Substitutions in a minibinder against a Brevibacillus glutaredoxin domain-containing protein

The starting design was a 67-residue helical minibinder that sat against its target, a glutaredoxin domain-containing protein from Brevibacillus, mainly through its third helix. All structures and binding changes described here were computed, and none was observed experimentally.

Target sequence: MAQTVIIYTQKTCGPCQEEKMWLSQQNVAFEDRDIRENDAYFQEAIGLGASMTPVTLIEKDSGDRIVIHGFDKEQLKKRWIFPDPTLFSYTST

Starting binder sequence: SMLVREVRKMVAPVVRERRGEMTFEELKELVRPAAKEMGIEDEKEIYEVAKEVYLREIFGGEDEEDN

Computed backbone of the complex, before any changes:
Amino acid sequence: MAQTVIIYTQKTCGPCQEEKMWLSQQNVAFEDRDIRENDAYFQEAIGLGASMTPVTLIEKDSGDRIVIHGFDKEQLKKRWIFPDPTLFSYTST
Amino acid sequence: SMLVREVRKMVAPVVRERRGEMTFEELKELVRPAAKEMGIEDEKEIYEVAKEVYLREIFGGEDEEDN
């Protein structure tokens, strides 16, 4: 997997729970960062321009960073957060 | 807490007028004089009050229910 998925959340955030459930159903690994439980996570979220939760940070191996505000399935699909089993296909043919 | 609630009441009209488009730094500077009126000058306490207000007024979203 060539990317890291981080979700900035709150416990009282319904859309946050929906996004985590959906990503789990898609077999997407992610790190949940609760902004109320850890001040560093709050600061990270503010630094990404957050004024709502969830905020999803996708960090690719290339160093590219994608920030998605709100639970947006279309943006999540478009930004290639699903595992791609053909990414490294070594064949001896 | 009571102090957070009182500060929130003092700044909420400004936050509503901006329609939640206020940055955390802008809110913190709005909170500072209100907190001072309540006897709070410690920067850590001001930060914690501002953080709680920001989470309630900004991160509360468009569907936040008022008390």
């Amino acid at each position: 997997m060539a990317q890291t998925v981080i979700i900035y959340t709150q416990k009282t955030c319904g859309p946050c729970q929906e996004e985590k459930m959906w990503l789990s159903q898609q077999n997407v690994a992610f790190e949940d960062r609760d902004i109320r439980e850890n001040d560093a996570y709050f600061q990270e979220a503010i630094g990404l321009g957050a004024s709502m939760t969830p905020v999803t940070l996708i960090e690719k191996d290339s160093g590219d960073r994608i920030v998605i505000h709100g639970f947006d399935k279309e943006q999540l699909k478009k930004r290639w957060i699903f595992p791609d089993p053909t990414l490294f296909s070594y064949t001896s043919t | 807490s009571m102090l957070v609630r009182e500060v929130r009441k003092m700044v909420a009209p400004v936050v509503r007028e901006r329609r939640g488009e206020m940055t955390f730094e802008e809110l913190k500077e709005l909170v500072r004089p209100a907190a001072k009126e309540m006897g709070i000058e410690d920067e850590k306490e001001i930060y914690e009050v501002a953080k709680e207000v920001y989470l309630r007024e900004i991160f509360g979203g468009e569907d936040e229910e008022d008390n």

Binder residues Phe24, Lys51, Tyr54 and Leu55 surrounded target Phe42, which lay in a helix. On the same target helix, Asp39 formed a salt bridge with binder Lys51, and both Asp39 and Gln43 hydrogen-bonded to binder Tyr47. Binder Ile58 and Phe59 rested on the target loop spanning Ala50 to Thr53. Each step made substitutions in the best binder so far, the incumbent, and was compared with it.

In step 1, G61E was predicted to have no appreciable effect on binding. The glycine, in the binder's C-terminal loop, had no lasting target contact, and the glutamate only grazed target Thr12. The starting design was retained.

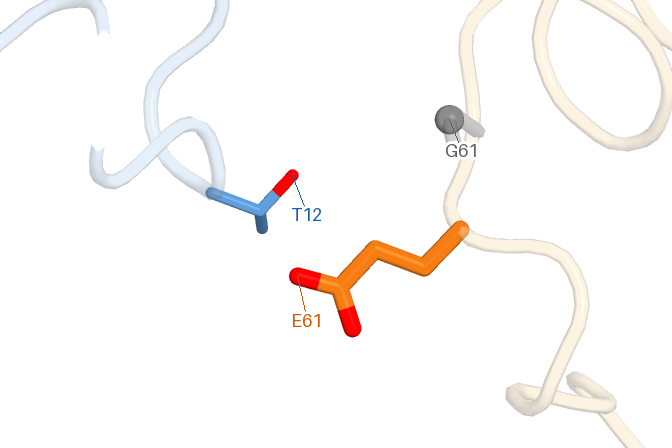
G61E near target Thr12, with the old binder laid onto the new pose, the old side chain in gray, the new one in orange and the target in blue. Each close-up shows one of several predicted models, with close polar atoms joined by dashes; the discussion ignores those that don't recur across predictions.

Step 2 combined Y54F and I58M, and predicted affinity was raised. Binder Tyr54 had packed only against target Phe42, whereas Phe54, in a shifted pose, also reached the target loop from Ala50 to Thr53. Binder Met58 kept the contact with target Ser51 and added a hydrogen bond between its backbone and that of target Thr53. Backbone hydrogen bonds also joined binder Gly20 and Leu55 to target Ser51 and Gln10, respectively, although binder Phe59 lost some packing. A closer fit to the loop may explain the gain, but neither substitution could be credited alone. Both were carried forward.

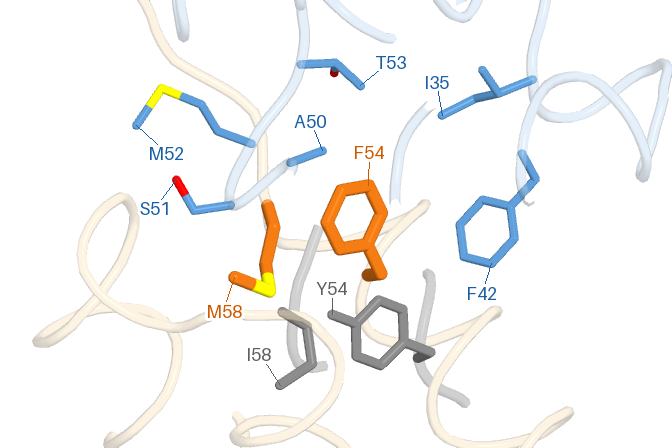
Y54F and I58M with target Ile35, Phe42 and Ala50 to Thr53.

In step 3, F24Q made the modelled interaction much weaker than the incumbent's. Phe24, on the binder's second helix, had covered target Phe42 and Ile46, and with glutamine there the binder could not be placed reliably. A polar amide was probably a poor partner for this hydrophobic patch. Phe24 stayed.

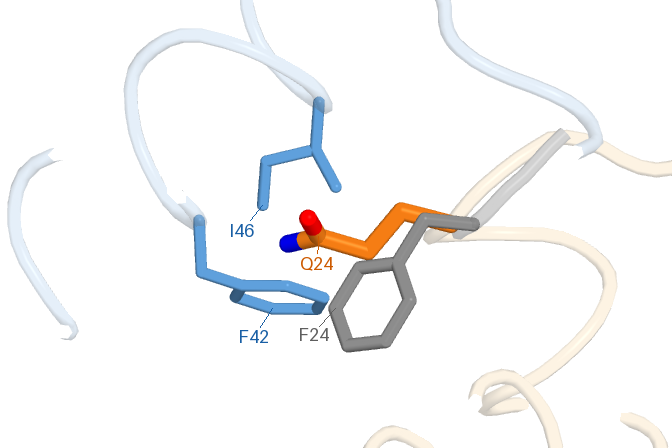
F24Q, laid onto the earlier design's pose, with target Phe42 and Ile46.

F59E, in step 4, was expected to leave complex formation essentially unaffected. The phenylalanine had touched target Cys13 and Thr53, while the glutamate touched only Cys13, and binder Glu48 came near the like-charged target Asp39. The ring appeared dispensable, but the substitution was not adopted.

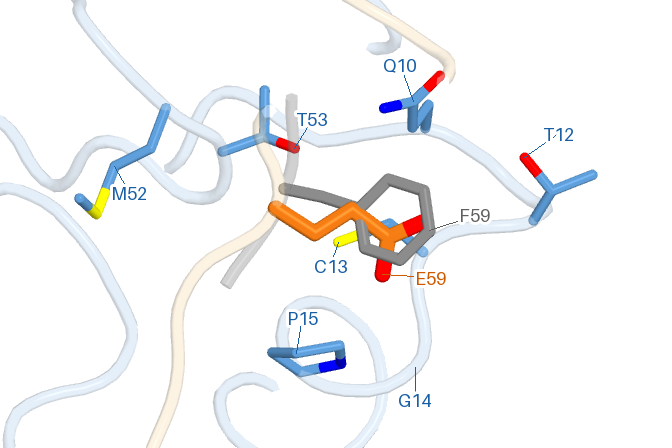
F59E with nearby target residues, including Cys13 and Thr53.

The F24L/M58E mutant of step 5 was predicted to bind far less avidly than the incumbent, and was discarded. No dependable pose emerged. Leucine may have covered target Phe42 and Ile46 less fully, or glutamate may have put an unpaired charge against the target loop at Ser51; the two effects could not be separated.

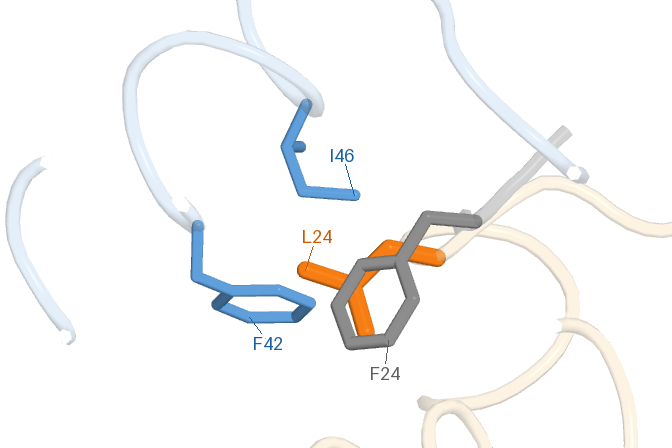
F24L with target Phe42 and Ile46.

In step 6, F59A improved predicted binding. Alanine gave up the ring's contact with target Cys13, but still packed against target Thr53 and gained a backbone hydrogen bond to it. A small side chain may have let the end of the binder's third helix settle closer. This variant became the incumbent.

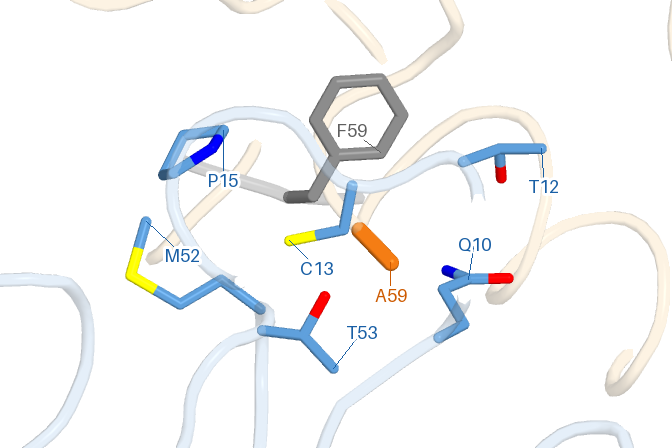
F59A with nearby target residues, including Cys13, Met52 and Thr53.

Step 7 returned to G61E, and computed affinity was neither clearly raised nor lowered. Where glycine had brushed target Thr12, glutamate packed against it, hydrogen-bonded to it and formed a salt bridge with target Arg36. The cost of ordering a loop and stripping water from a charge may have offset these contacts. The binder kept Gly61.

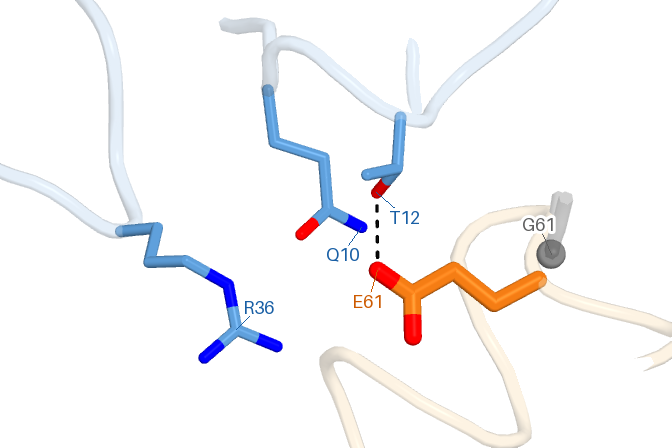
G61E with target Gln10, Thr12 and Arg36.

In step 8, A35L, K51R, E57M and G61E together made the modelled interaction stronger. Binder Arg51 preserved lysine's contacts with target Asp39 and Phe42 and added hydrogen bonds to the backbone of target Ile35 and Arg36, as suits a guanidinium group able to donate in several directions. Binder Met57 packed against target Ser51, where glutamate had made no stable contact. Binder Glu61 again engaged target Thr12 and Arg36, while binder position 35 remained outside the interface.

Binder Met58 also gained packing against target Ile35, Ala50 and Met52, although binder Tyr47 and Phe54 lost some packing and Ala59 lost its hydrogen bond. All four substitutions were carried forward, their separate contributions unresolved.

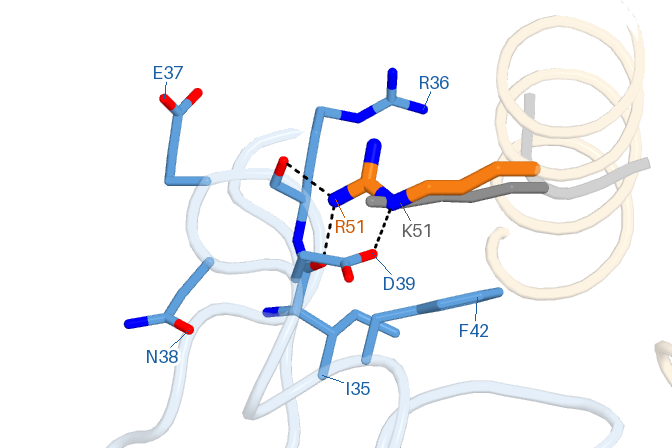
K51R with target Ile35 to Asp39 and Phe42.

R51E with M58E, in step 9, was predicted to strongly disfavor complex formation. The variant had no reliable pose and was dropped. Charge reversal at binder position 51 probably turned attraction to target Asp39 into repulsion, and a carboxylate seemed ill suited to replace methionine beside target Ile35 and Met52.

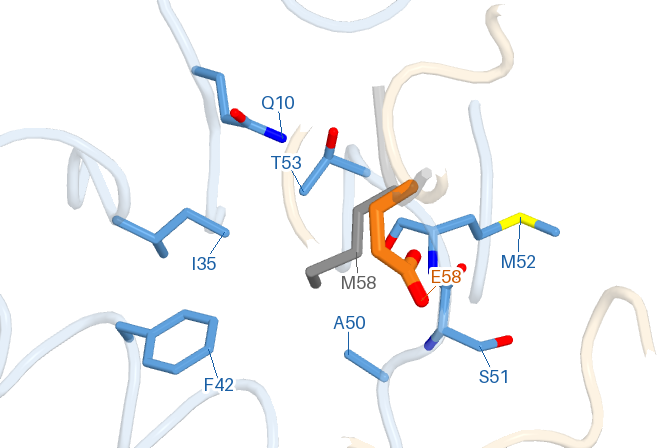
M58E, laid onto the earlier design's pose, with target residues including Ile35 and Ala50 to Thr53.

The L3R/E6R mutant of step 10 was expected to bind much as the incumbent did. Both positions lay on the binder's first helix, with no persistent target contact before or after. Neither substitution was kept.

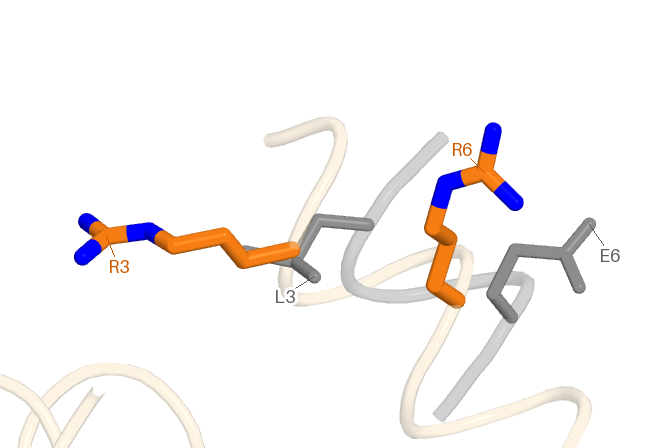
L3R and E6R, with no target residue close enough to be drawn.

In step 11, L27M improved computed binding and was adopted. Neither leucine nor methionine at this site on the binder's second helix steadily touched the target, so the contacts did not explain the gain.

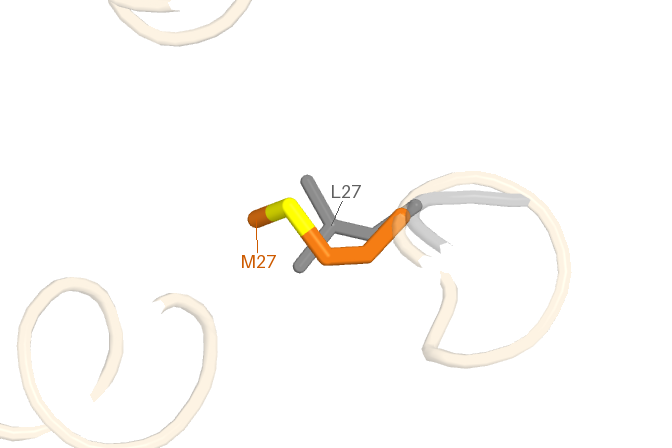
L27M, with no target residue close enough to be drawn.

Step 12 paired R51F with A59N, and predicted affinity was greatly lowered. The binder's placement became uncertain. Phenylalanine could not reproduce arginine's salt bridge to target Asp39 or its hydrogen bonds to the target backbone, a plausible cause, although replacing alanine beside target Cys13 may have contributed. The incumbent stood.

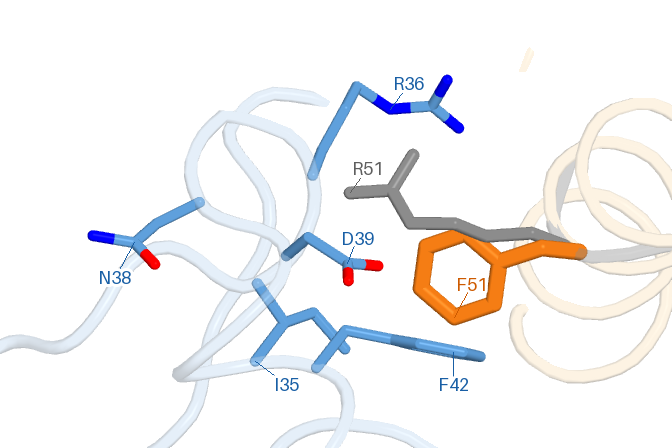
R51F, laid onto the earlier design's pose, with target Ile35, Arg36, Asn38, Asp39 and Phe42.

In step 13, F54A made the modelled interaction much weaker. Binder Phe54 by then lay against target Phe42 and Ile46, whereas alanine reached only Phe42. Binder Met58 picked up target Ile46, but binder Met57 lost target Ser51. The ring's bulk apparently mattered for filling the hydrophobic center of the interface, and it was retained.

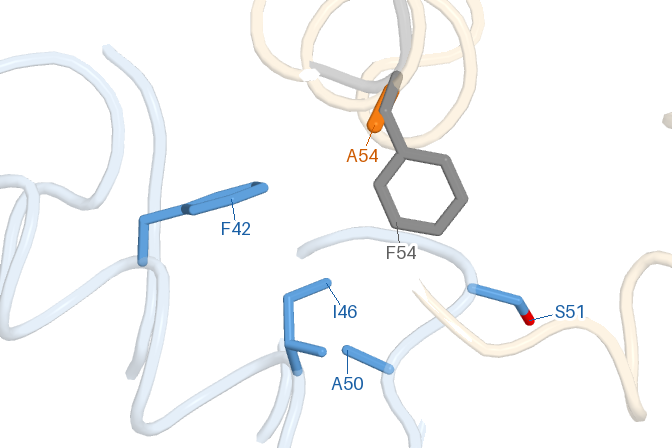
F54A with target Phe42, Ile46, Ala50 and Ser51.

G20Q, R51K, A59I and E61D, combined in step 14, were predicted to disfavor complex formation. Binder Lys51 still paired with target Asp39 but lacked arginine's bonds to the target backbone, and the shorter Asp61 no longer reached target Thr12 or Arg36. Binder Gln20 preserved the backbone bond to target Ser51. Binder Ile59 extended its packing from target Cys13 to Gln10 and Thr12, while binder Met58 lost a hydrogen bond to target Thr53. The polar losses may have outweighed the added packing, and the set was rejected.

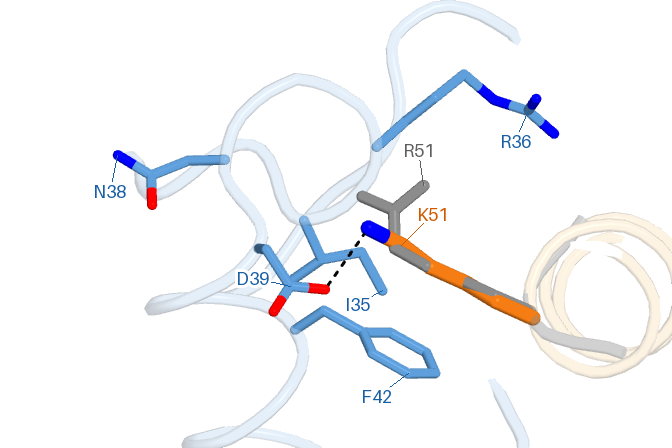
R51K with target Ile35, Arg36, Asn38, Asp39 and Phe42.

The F24M/L55E mutant of step 15 was expected to bind far less avidly than the incumbent. Binder Met24 touched target Phe42 but no longer Ile46. Binder Glu55 kept the backbone bond to target Gln10 but lost leucine's packing against Gln10 and Ile35. Target Arg36 also lost its bonds to binder Arg51 and Glu52. Thinner hydrophobic packing may have loosened these neighboring polar contacts. Neither substitution was kept.

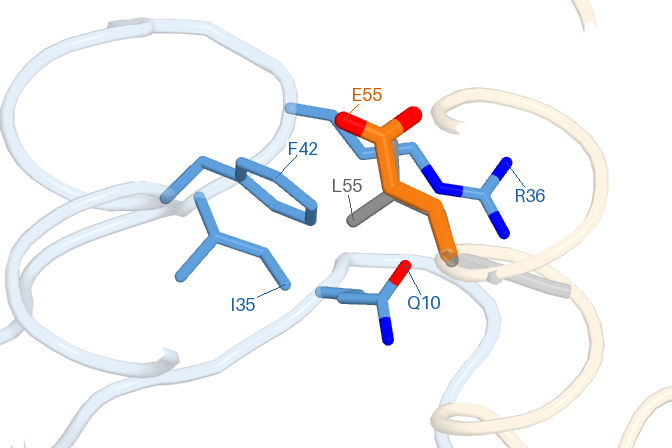
L55E with target Gln10, Ile35, Arg36 and Phe42.

In step 16, E52Y weakened predicted binding. Binder Glu52 had formed a salt bridge with target Arg36, and the neutral tyrosine found no lasting partner. The charge pair therefore seemed to contribute, and glutamate stayed.

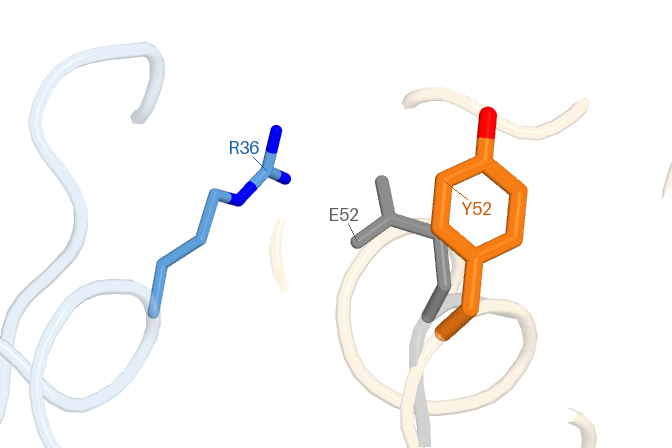
E52Y with target Arg36.

Step 17 introduced F24R, Y47R, F54W and M58A, and computed affinity was sharply lowered. No trustworthy pose was found. The set placed a charge at the site facing target Phe42 and Ile46, replaced the tyrosine bonded to target Asp39 and Gln43, enlarged the central ring and removed most of the methionine lining the target loop. Any of these could have been responsible, and all were discarded.

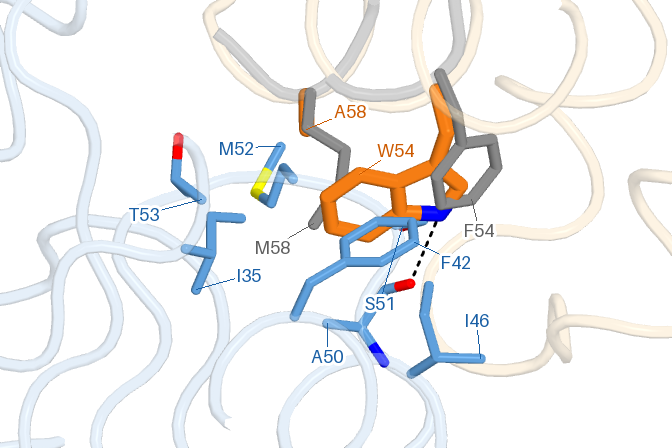
M58A and F54W, laid onto the earlier design's pose, with target Ile35, Phe42, Ile46 and Ala50 to Thr53.

In step 18, F24Y made the predicted interaction neither appreciably stronger nor weaker. Tyrosine covered target Phe42 and Ile46 as phenylalanine had, and binder Tyr47 regained contact with target Phe42. The aromatic ring appeared to be what counted, with the hydroxyl tolerated. The incumbent was unchanged.

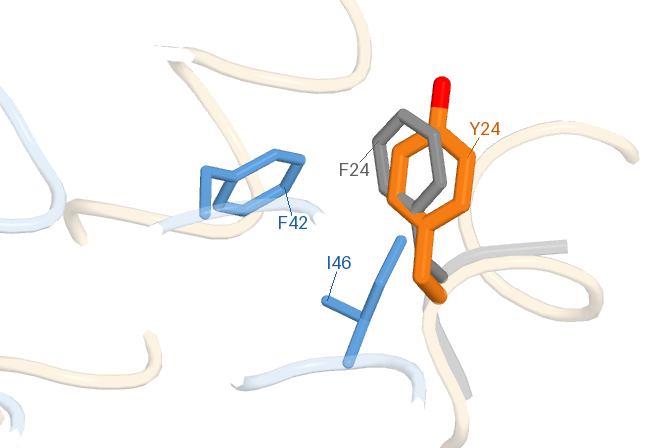
F24Y with target Phe42 and Ile46.

Y47N with E61I, in step 19, was expected to disfavor complex formation. The shorter binder Asn47 lost tyrosine's hydrogen bonds to target Asp39 and Gln43. Binder Ile61 merely skimmed target Thr12 and could not pair with target Arg36. Either loss may have mattered, and the pair was not adopted.

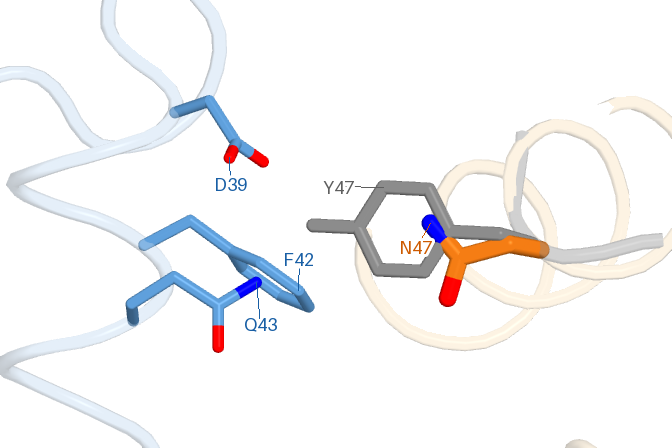
Y47N with target Asp39, Phe42 and Gln43.

The best design overall was the incumbent from step 11, carrying L27M, A35L, K51R, Y54F, E57M, I58M, F59A and G61E. It had a confidently modelled interface and was predicted to bind far better than the starting design.

Final binder sequence: SMLVREVRKMVAPVVRERRGEMTFEEMKELVRPALKEMGIEDEKEIYEVAREVFLRMMAGEEDEEDN

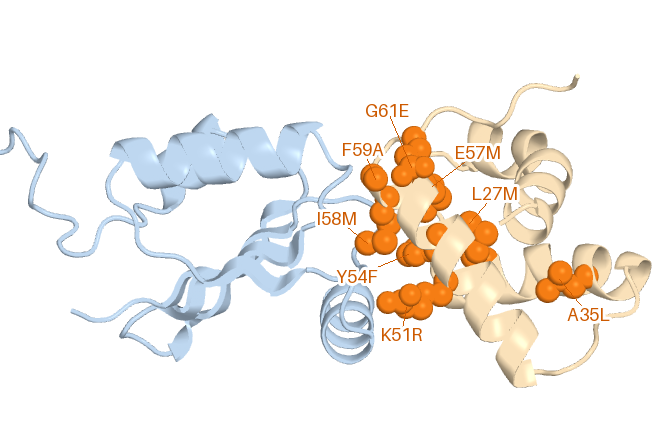
The final complex, with the target in pale blue, the binder in pale orange and side chains that differ from the start as orange spheres.

The predictions favored a hydrophobic center bordered by polar contacts. At the center, they favored phenylalanine or tyrosine at binder position 24 and phenylalanine at 54 over target Phe42 and Ile46, with binder Leu55 against target Ile35 and binder Met58 along the target loop from Ala50 to Thr53. Alanine was preferred to phenylalanine at binder position 59, and methionine to leucine at 27, the latter for no evident reason.

At the border, the favored design paired binder Arg51 with target Asp39 and the nearby backbone, binder Tyr47 with target Asp39 and Gln43, and binder Glu52 and Glu61 with target Arg36. Support for binder positions 47, 51, 55, 58 and 61 came only from combined substitutions. The predictions argued against glutamine at binder position 24, truncation at 54 and loss of the acid at 52, and, less certainly, against acidic side chains at 51, 55 or 58.